# Mutating a minibinder against a helix-turn-helix domain protein

The starting design is a 64-residue minibinder that lays an N-terminal loop and two helices against a helix-turn-helix domain protein from Acetatifactor muris.

Target sequence: MYLAQNLKYLREKNGETQKDIANMLFVTEMTISRYEKGECEPNLQKVVDLAFHFQITVDELIAKPIRPVQPLYIRNVRFLQTKYEISDKELALLMGLTMSQWKQCVRFGLELPIGPAERHKIADFFGLKPGELEMRDLSKEGV

Starting design: GFPPHAIRHPGASPAEERELLEVMRSILLKIIRQLEREGSPEAREIAARVRRNPRDVLEAMAAQ

Co-folded model of the target and the binder:
Amino acid sequence: MYLAQNLKYLREKNGETQKDIANMLFVTEMTISRYEKGECEPNLQKVVDLAFHFQITVDELIAKPIRPVQPLYIRNVRFLQTKYEISDKELALLMGLTMSQWKQCVRFGLELPIGPAERHKIADFFGLKPGELEMRDLSKEGV
Amino acid sequence: GFPPHAIRHPGASPAEERELLEVMRSILLKIIRQLEREGSPEAREIAARVRRNPRDVLEAMAAQ
């Protein structure tokens, strides 16, 4: 059962507090904290309500860990990071992101908050054509 | 000195720009080192050109 970790993941991805979820389910914040620690389980109706709130099936909420689908741009930048032994700090600074912004985008599979012009300049820095970071999987092309 | 930066961030201070330049230089050297490790004639030639004229490569990267 993966409800505890999936609830925490989905709540944080949406930027919601434990209080927000508690209000929706008519329980206390302490109860939500216990759900997220696996110390108790919501009843079936609350599980259905959570699945509806997060717009997923009950099966998706409980049967396996939720994993982000990483944007191709992030996967490519991380491939280059590994290939050239670039630190997280160096990478974030190169892209004009704080460490917090970078780590949150990776954790939740979010689009980076950088514009197309900046993305093209980053591609050029690595000797790539415009759009290659967005459209080509560099790990499979031997870059 | 190096040419104007290709990667700029709105509102960046002079200190932030210097830090970005140092990061770009650090990453460029890491790229060169990896090219040298790969050992192909093409990769070694590119690395040698960059080591001779790092200003030209950074200028090309910055001129976008």

Every structure and binding effect described here is computed, not measured. Residues numbered up to 64 in what follows belong to the binder, and higher numbers to the target.

Helix 1 supplies most of the interface. Its Val23, Met24, Ile27 and Ile31 cover a largely hydrophobic target surface that includes Tyr84, Ile86, Leu93, Leu94, Phe125 and Phe126. Alongside, Ser26, Lys30 and Arg37 make polar contacts with the target's Glu85 or Glu90. The binder's loop tucks Ile7 against Leu94, Lys121 and Ile122, while helix 2 rests Met61 on Phe125.

## L20Y and S26A

Both mutations lie in helix 1, where Leu20 grazes the target's Leu93 and Leu94, and Ser26 hydrogen-bonds to Glu90. The pair is predicted to impair binding, so the starting design remains the running best.

Tyr20 packs against Leu93, but the binder shifts and its Glu19 leaves that leucine. Alanine also lacks the hydroxyl that bonded to Glu90. Either the added bulk or the missing bond could be responsible.

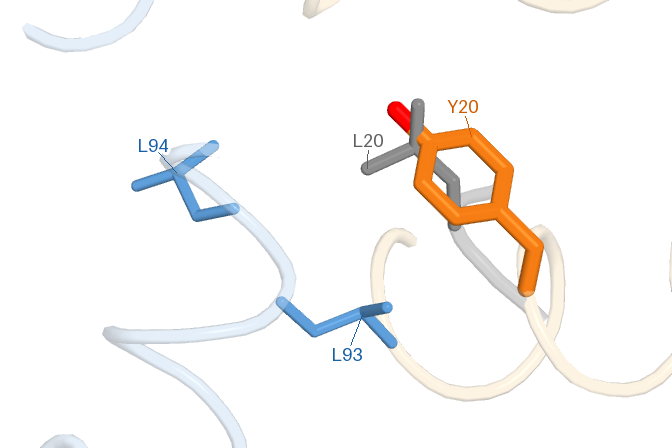
L20Y beside target Leu93 and Leu94, with the old side chain in gray, the new one in orange and target residues in blue. Each close-up shows one of several predicted models, with close polar atoms joined by dashes; only those that persist from model to model count as bonds in the text.

## R8H and I31V

Arg8, in the loop, only brushes the target's Glu118, whereas Ile31 in helix 1 sits against Tyr84 and Phe126. This mutant is predicted to be harmful and is set aside.

The binder moves, His8 skims Lys121, and Val31 keeps Tyr84 but loses Phe126. Valine, one carbon smaller, may fill this aromatic patch less well, though its effect cannot be separated from that of R8H.

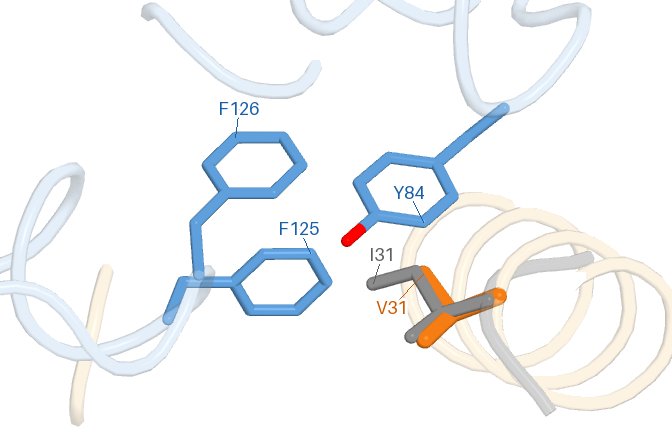
I31V with target Tyr84, Phe125 and Phe126.

## Q34R

Gln34, a turn further along helix 1, leans on the target's Tyr84. Arginine here is predicted to improve binding, and this mutant becomes the running best.

Arg34 lies against both Lys83 and Tyr84, plausibly because a longer side chain offers more packing surface. The distant loop also engages: Pro4 meets the target's Phe125, His5 hydrogen-bonds to Asp124, and His9 bonds to the Leu93 backbone. Some of the benefit may therefore be indirect.

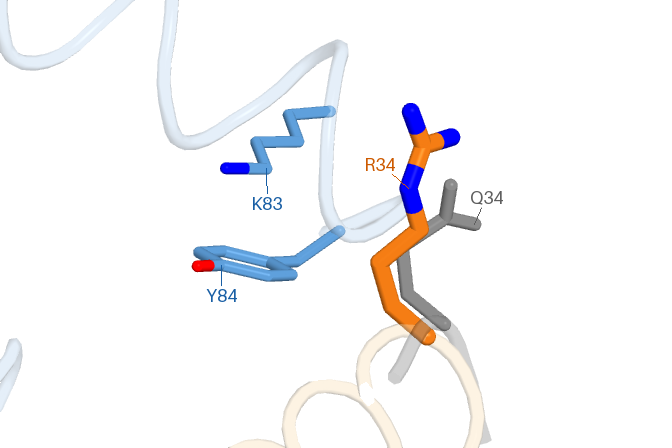
Q34R with target Lys83 and Tyr84.

## A6L

In the running best, the loop's Ala6 has no lasting contact with the target. Leucine is predicted to leave binding about the same and is not kept. It finds no steady partner either, so its extra hydrophobic surface probably goes unused.

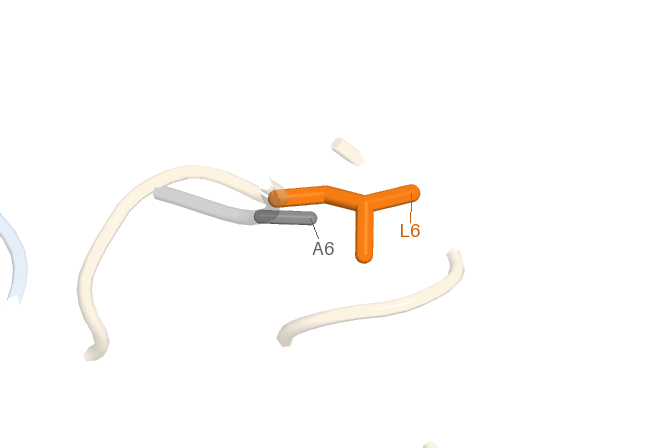
A6L, with no target residue near enough to draw.

## H9A and I31V

The loop's His9 hydrogen-bonds to the target backbone at Leu93, Leu94 and Gly96 and rests against Met95 and Gly96. Ile31 still touches Tyr84 and Phe126. Shortening both is predicted to impair binding, and the mutant is dropped.

Ala9 makes no steady contact, the binder shifts, and Pro4, His5 and Ile7 all lose interactions. Val31 retains both aromatic partners this time. That suggests the histidine anchors the loop, although H9A is not tested alone.

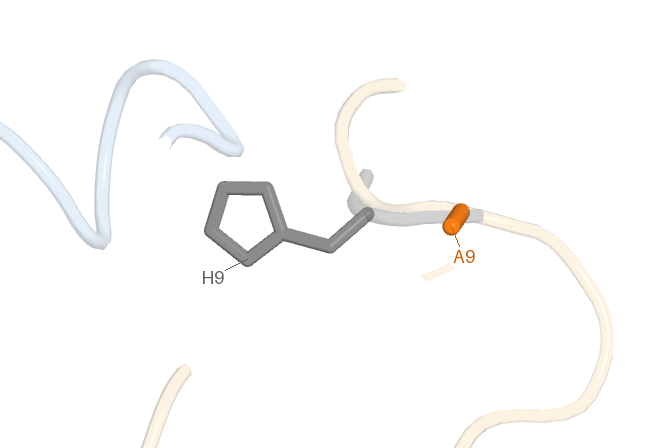
H9A, with the old binder laid onto the new pose and no target residue near enough to draw.

## R37L

Arg37 in helix 1 is by now only in glancing contact with the target's Glu85. Swapping it for leucine is predicted to be harmless but no help, so arginine stays. Leu37 has no regular partner, and there was apparently little interaction left to lose.

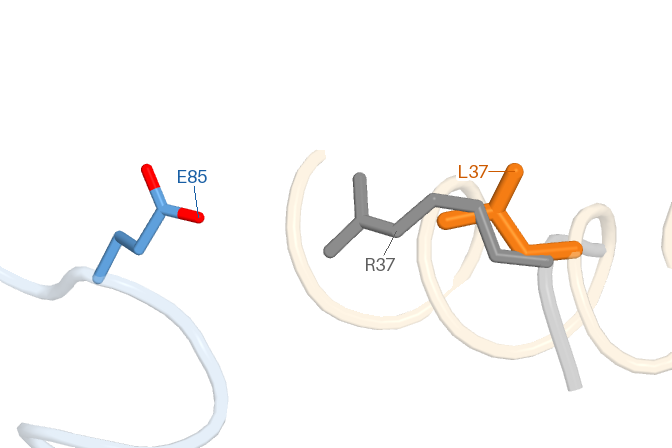
R37L with target Glu85.

## P4R and M61Q

Pro4 in the loop and Met61 in helix 2 both touch the target's Phe125. Predicted binding is essentially unchanged by the pair, and neither mutation is carried forward.

Arg4 just reaches Asp124 and Gln61 disengages, but the binder's Pro3 moves onto Phe125. A neighbour covering the same ring may make up for the losses.

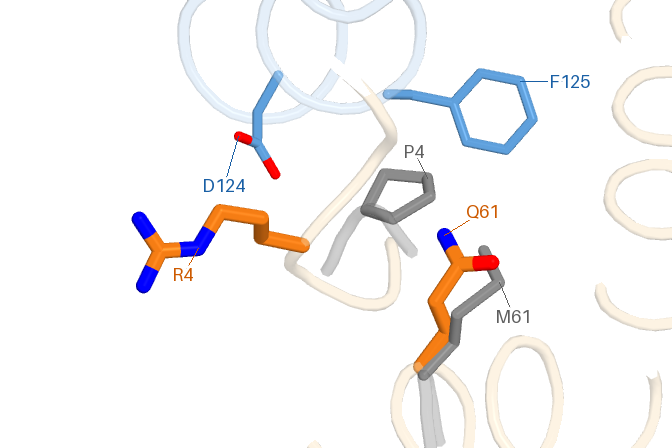
P4R and M61Q with target Asp124 and Phe125.

## K30R

Lys30 in helix 1 forms a salt bridge with the target's Glu90 and a hydrogen bond to the Glu85 backbone. The change to arginine is predicted to be helpful, and it joins Q34R in the running best.

Arg30 keeps the same partners; its broad guanidinium group may span them with better geometry than lysine's amine. Elsewhere, binder Leu20 settles on Leu93, Leu35 meets Tyr84, and Glu42 pairs with Arg136, while the loop gives up some contact with Phe125 and Leu94.

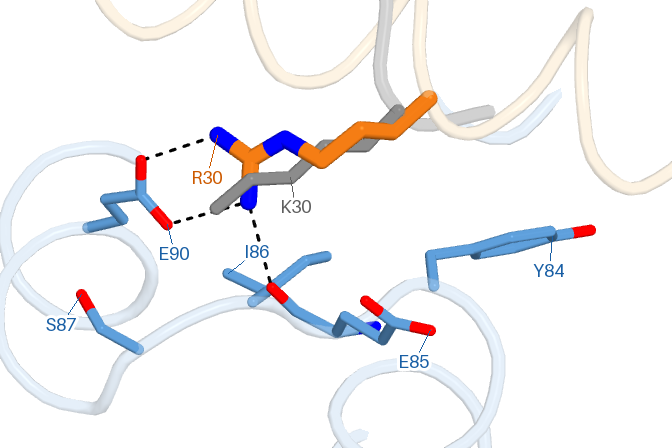
K30R with target Tyr84, Glu85, Ile86, Ser87 and Glu90.

## I46Q

Ile46 in helix 2 lies against the target's Gly127. Glutamine is predicted to make little difference, leaving the running best as it is.

Gln46 still covers Gly127 and adds a hydrogen bond to the Phe126 backbone, amid gains and losses elsewhere. A polar group must shed water to make such a bond, which may cancel the reward.

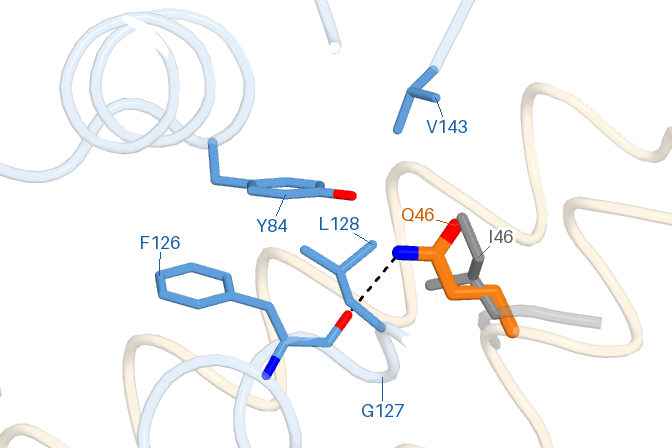
I46Q with target residues including Phe126, Gly127 and Leu128.

## L35F

Leu35 in helix 1 touches the target's Tyr84. Phenylalanine is predicted to impair binding and is not adopted.

Phe35 finds no stable contact. The loop gains interactions, but binder Glu38 and Glu42 lose their salt bridges to Lys83 and Arg136, and Ile46 leaves Gly127. The rigid ring may fit poorly and unsettle this end of the interface.

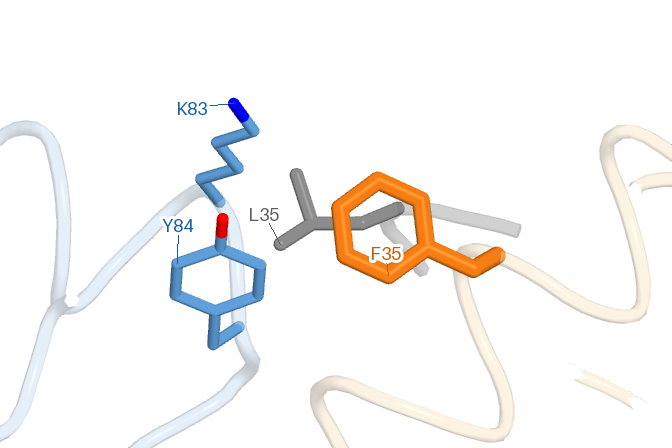
L35F with target Lys83 and Tyr84.

## E42R

Glu42 in helix 2 pairs with the target's Arg136. Reversing its charge is predicted to be neutral for binding, and glutamate is retained.

Arg42 sits near the like-charged Arg136, but forms a salt bridge with Glu132 and touches Val143. Because the target offers both charges here, either sign seems able to find a partner.

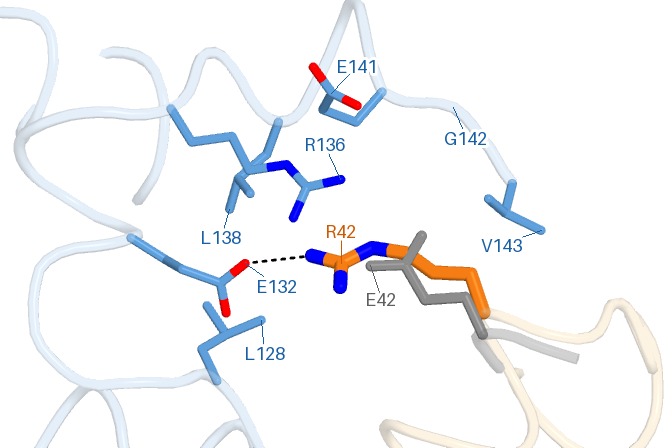
E42R with target residues including Glu132, Arg136 and Val143.

## E38I

Glu38 in helix 1 makes a salt bridge with the target's Lys83. Isoleucine is predicted to be harmful, so the running best stands.

Ile38 only grazes Lys83 and Val143. With no other contacts changing, the lost charge pair is the likeliest explanation.

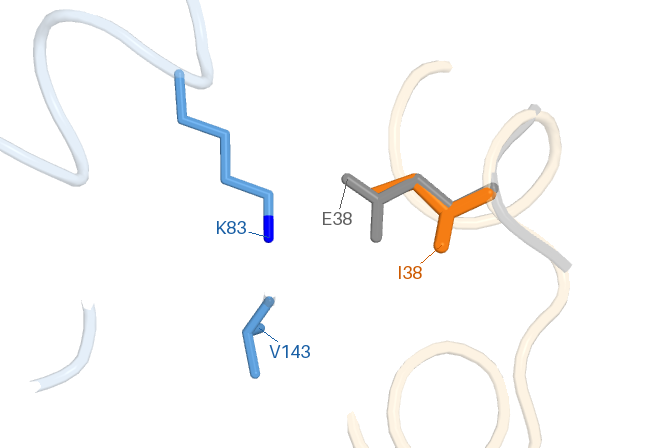
E38I with target Lys83 and Val143.

## E38A and I46L

This mutant alters Glu38, partner of the target's Lys83, together with Ile46, which covers Gly127. The combination is predicted to impair binding and is discarded.

Neither new side chain holds a contact. Binder Leu20, Leu35 and Glu42 also lose partners, though the loop gains some. The result fits a need for Glu38, but the altered branching at position 46 may contribute.

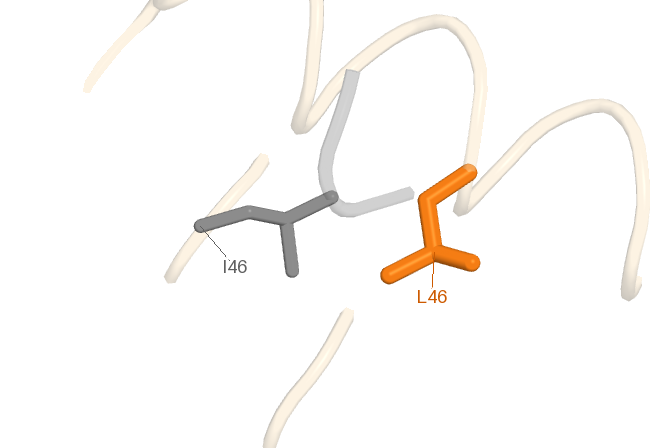
I46L, with the old binder laid onto the new pose and no target residue near enough to draw.

## L20W

Leu20 in helix 1 now rests on the target's Leu93. Tryptophan is predicted to be harmless, without a gain that would earn it a place.

Trp20 keeps that contact; nearby Met24 and Ile27 gain packing while the loop loses some. A large ring is evidently tolerated in this background, which cautions against blaming size alone for the earlier result with L20Y and S26A.

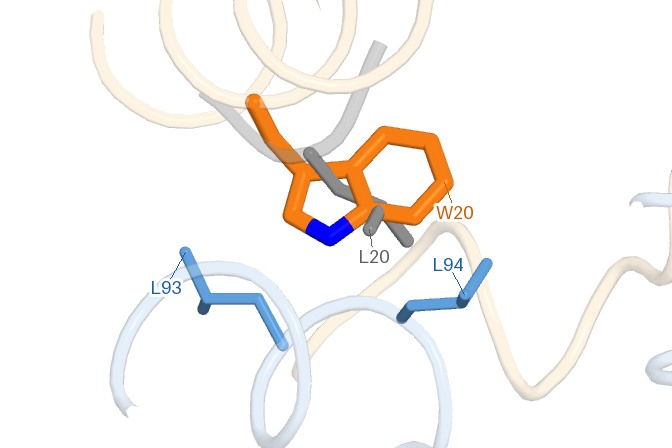
L20W with target Leu93 and Leu94.

## H5F and A6L

These loop neighbours sit at the fringe of the interface, His5 skimming the target's Asp124 and Ala6 its Lys121. Together the mutations are predicted to improve binding, and both enter the running best.

Phe5 and Leu6 themselves make only faint contact. However, Ile7 regains Phe125, and His9 recovers Met95 and its bond to the Leu94 backbone, so the larger residues may help seat the loop. A6L alone was neutral in an earlier background; the benefit could come from H5F or from the combination.

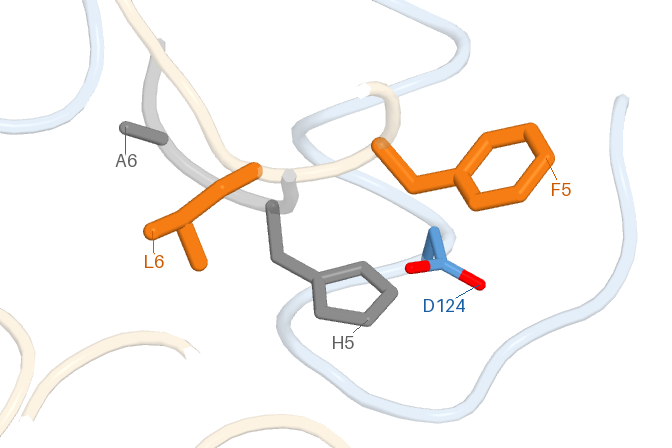
H5F and A6L with target Asp124.

## R34Y

Arg34 lies along the target's Lys83 and Tyr84 and now also hydrogen-bonds to the Lys83 backbone. Tyrosine is predicted to impair binding severely, and arginine stays.

Tyr34 packs against the same residues but lacks the backbone bond. The binder shifts, parting Glu38 from Lys83, Leu20 from Leu93 and Leu28 from Phe125. A stiff ring probably cannot match arginine's combination of flexible reach and hydrogen bonding.

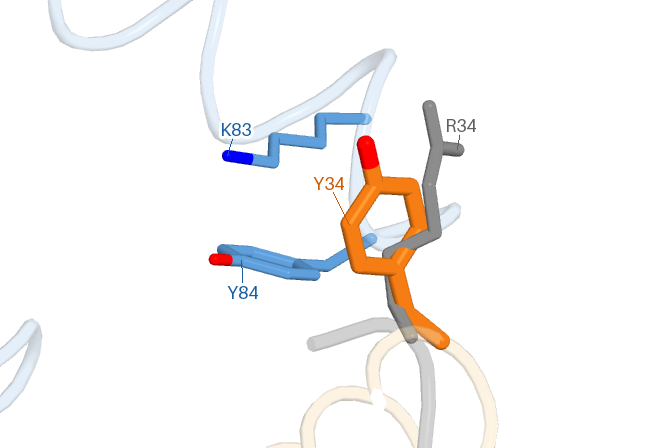
R34Y with target Lys83 and Tyr84.

## R30K

This mutation restores the original lysine where Arg30 links the target's Glu90 and the Glu85 backbone. It is predicted to be very harmful and is not kept.

Lys30 makes the same links, and some contacts appear elsewhere, but the salt bridges of Glu38 and Glu42 vanish and Leu20 leaves Leu93. The local contacts do not explain so large an effect. Read alongside K30R, it suggests that arginine helps position the wider interface.

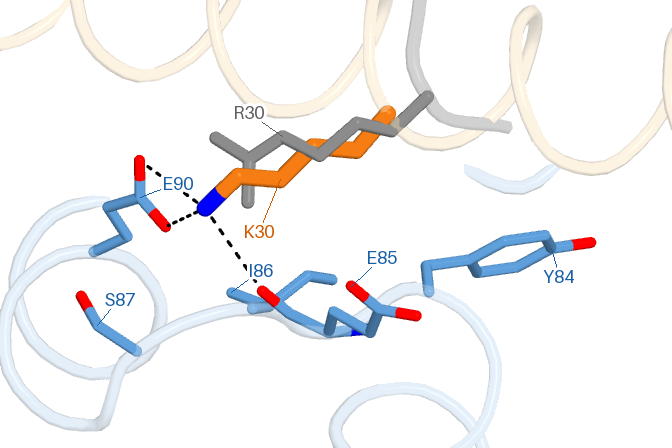
R30K with target Tyr84, Glu85, Ile86, Ser87 and Glu90.

## P4F

The loop's Pro4 now lightly touches the target's Lys121. Phenylalanine here is predicted to impair binding greatly, so proline remains.

The Phe4 backbone hydrogen-bonds to that of Asp124. Far away, however, Glu38 and Glu42 lose their salt bridges, Ile46 leaves Gly127, and Arg34 approaches the positive charge of Lys83. Since the mutant containing P4R was tolerated, losing proline is an unlikely full explanation; the aromatic replacement may change how the binder sits.

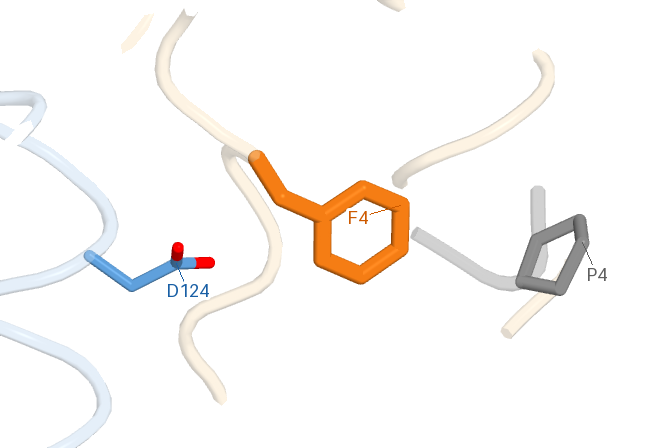
P4F with target Asp124, the old binder laid onto the new pose.

## The overall best design

The best design carries H5F, A6L, K30R and Q34R. It is predicted to bind far better than the start, and its interface is modelled with confidence.

Final design: GFPPFLIRHPGASPAEERELLEVMRSILLRIIRRLEREGSPEAREIAARVRRNPRDVLEAMAAQ

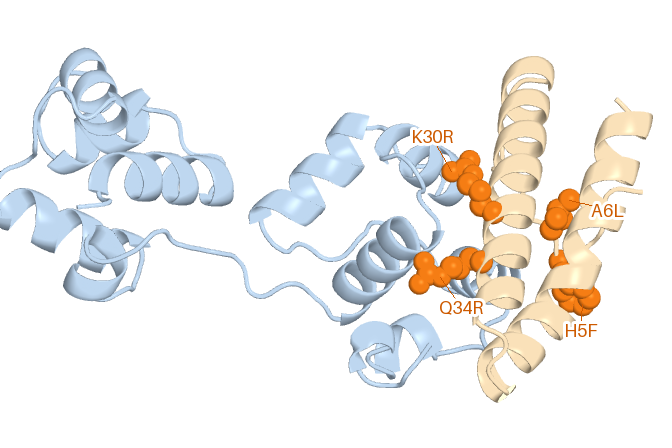
The whole final complex, with the target in pale blue, the binder in pale orange and side chains that differ from the start as orange spheres.

## What this target wants from a binder

The predictions favor a hydrophobic helix face with long polar side chains beside it. Binder Leu20, Val23, Met24, Ile27, Leu28, Ile31 and Leu35 cover the target surface around Tyr84, Leu93, Leu94, Phe125 and Phe126. The clearest preferences are arginine at 30 for Glu90 and the Glu85 backbone, arginine at 34 for Lys83 and Tyr84, and glutamate at 38 for the charge of Lys83.

In the loop, the predictions favor hydrophobic Ile7 and hydrogen-bonding His9, accompanied by Phe5 and Leu6. Helix 2 adds polar contacts from Arg49, Arg52 and Asn53 to the target's Gly127, Asp124 and Phe125, respectively. Binder positions 20, 37, 42 and 46 each tolerate a quite different side chain.

The changes predicted to be worth avoiding are phenylalanine at 4 or 35, tyrosine at 34, lysine at 30 and loss of the acid at 38. Shortening His9 or Ile31 is also suspect, though that evidence comes only from paired mutations.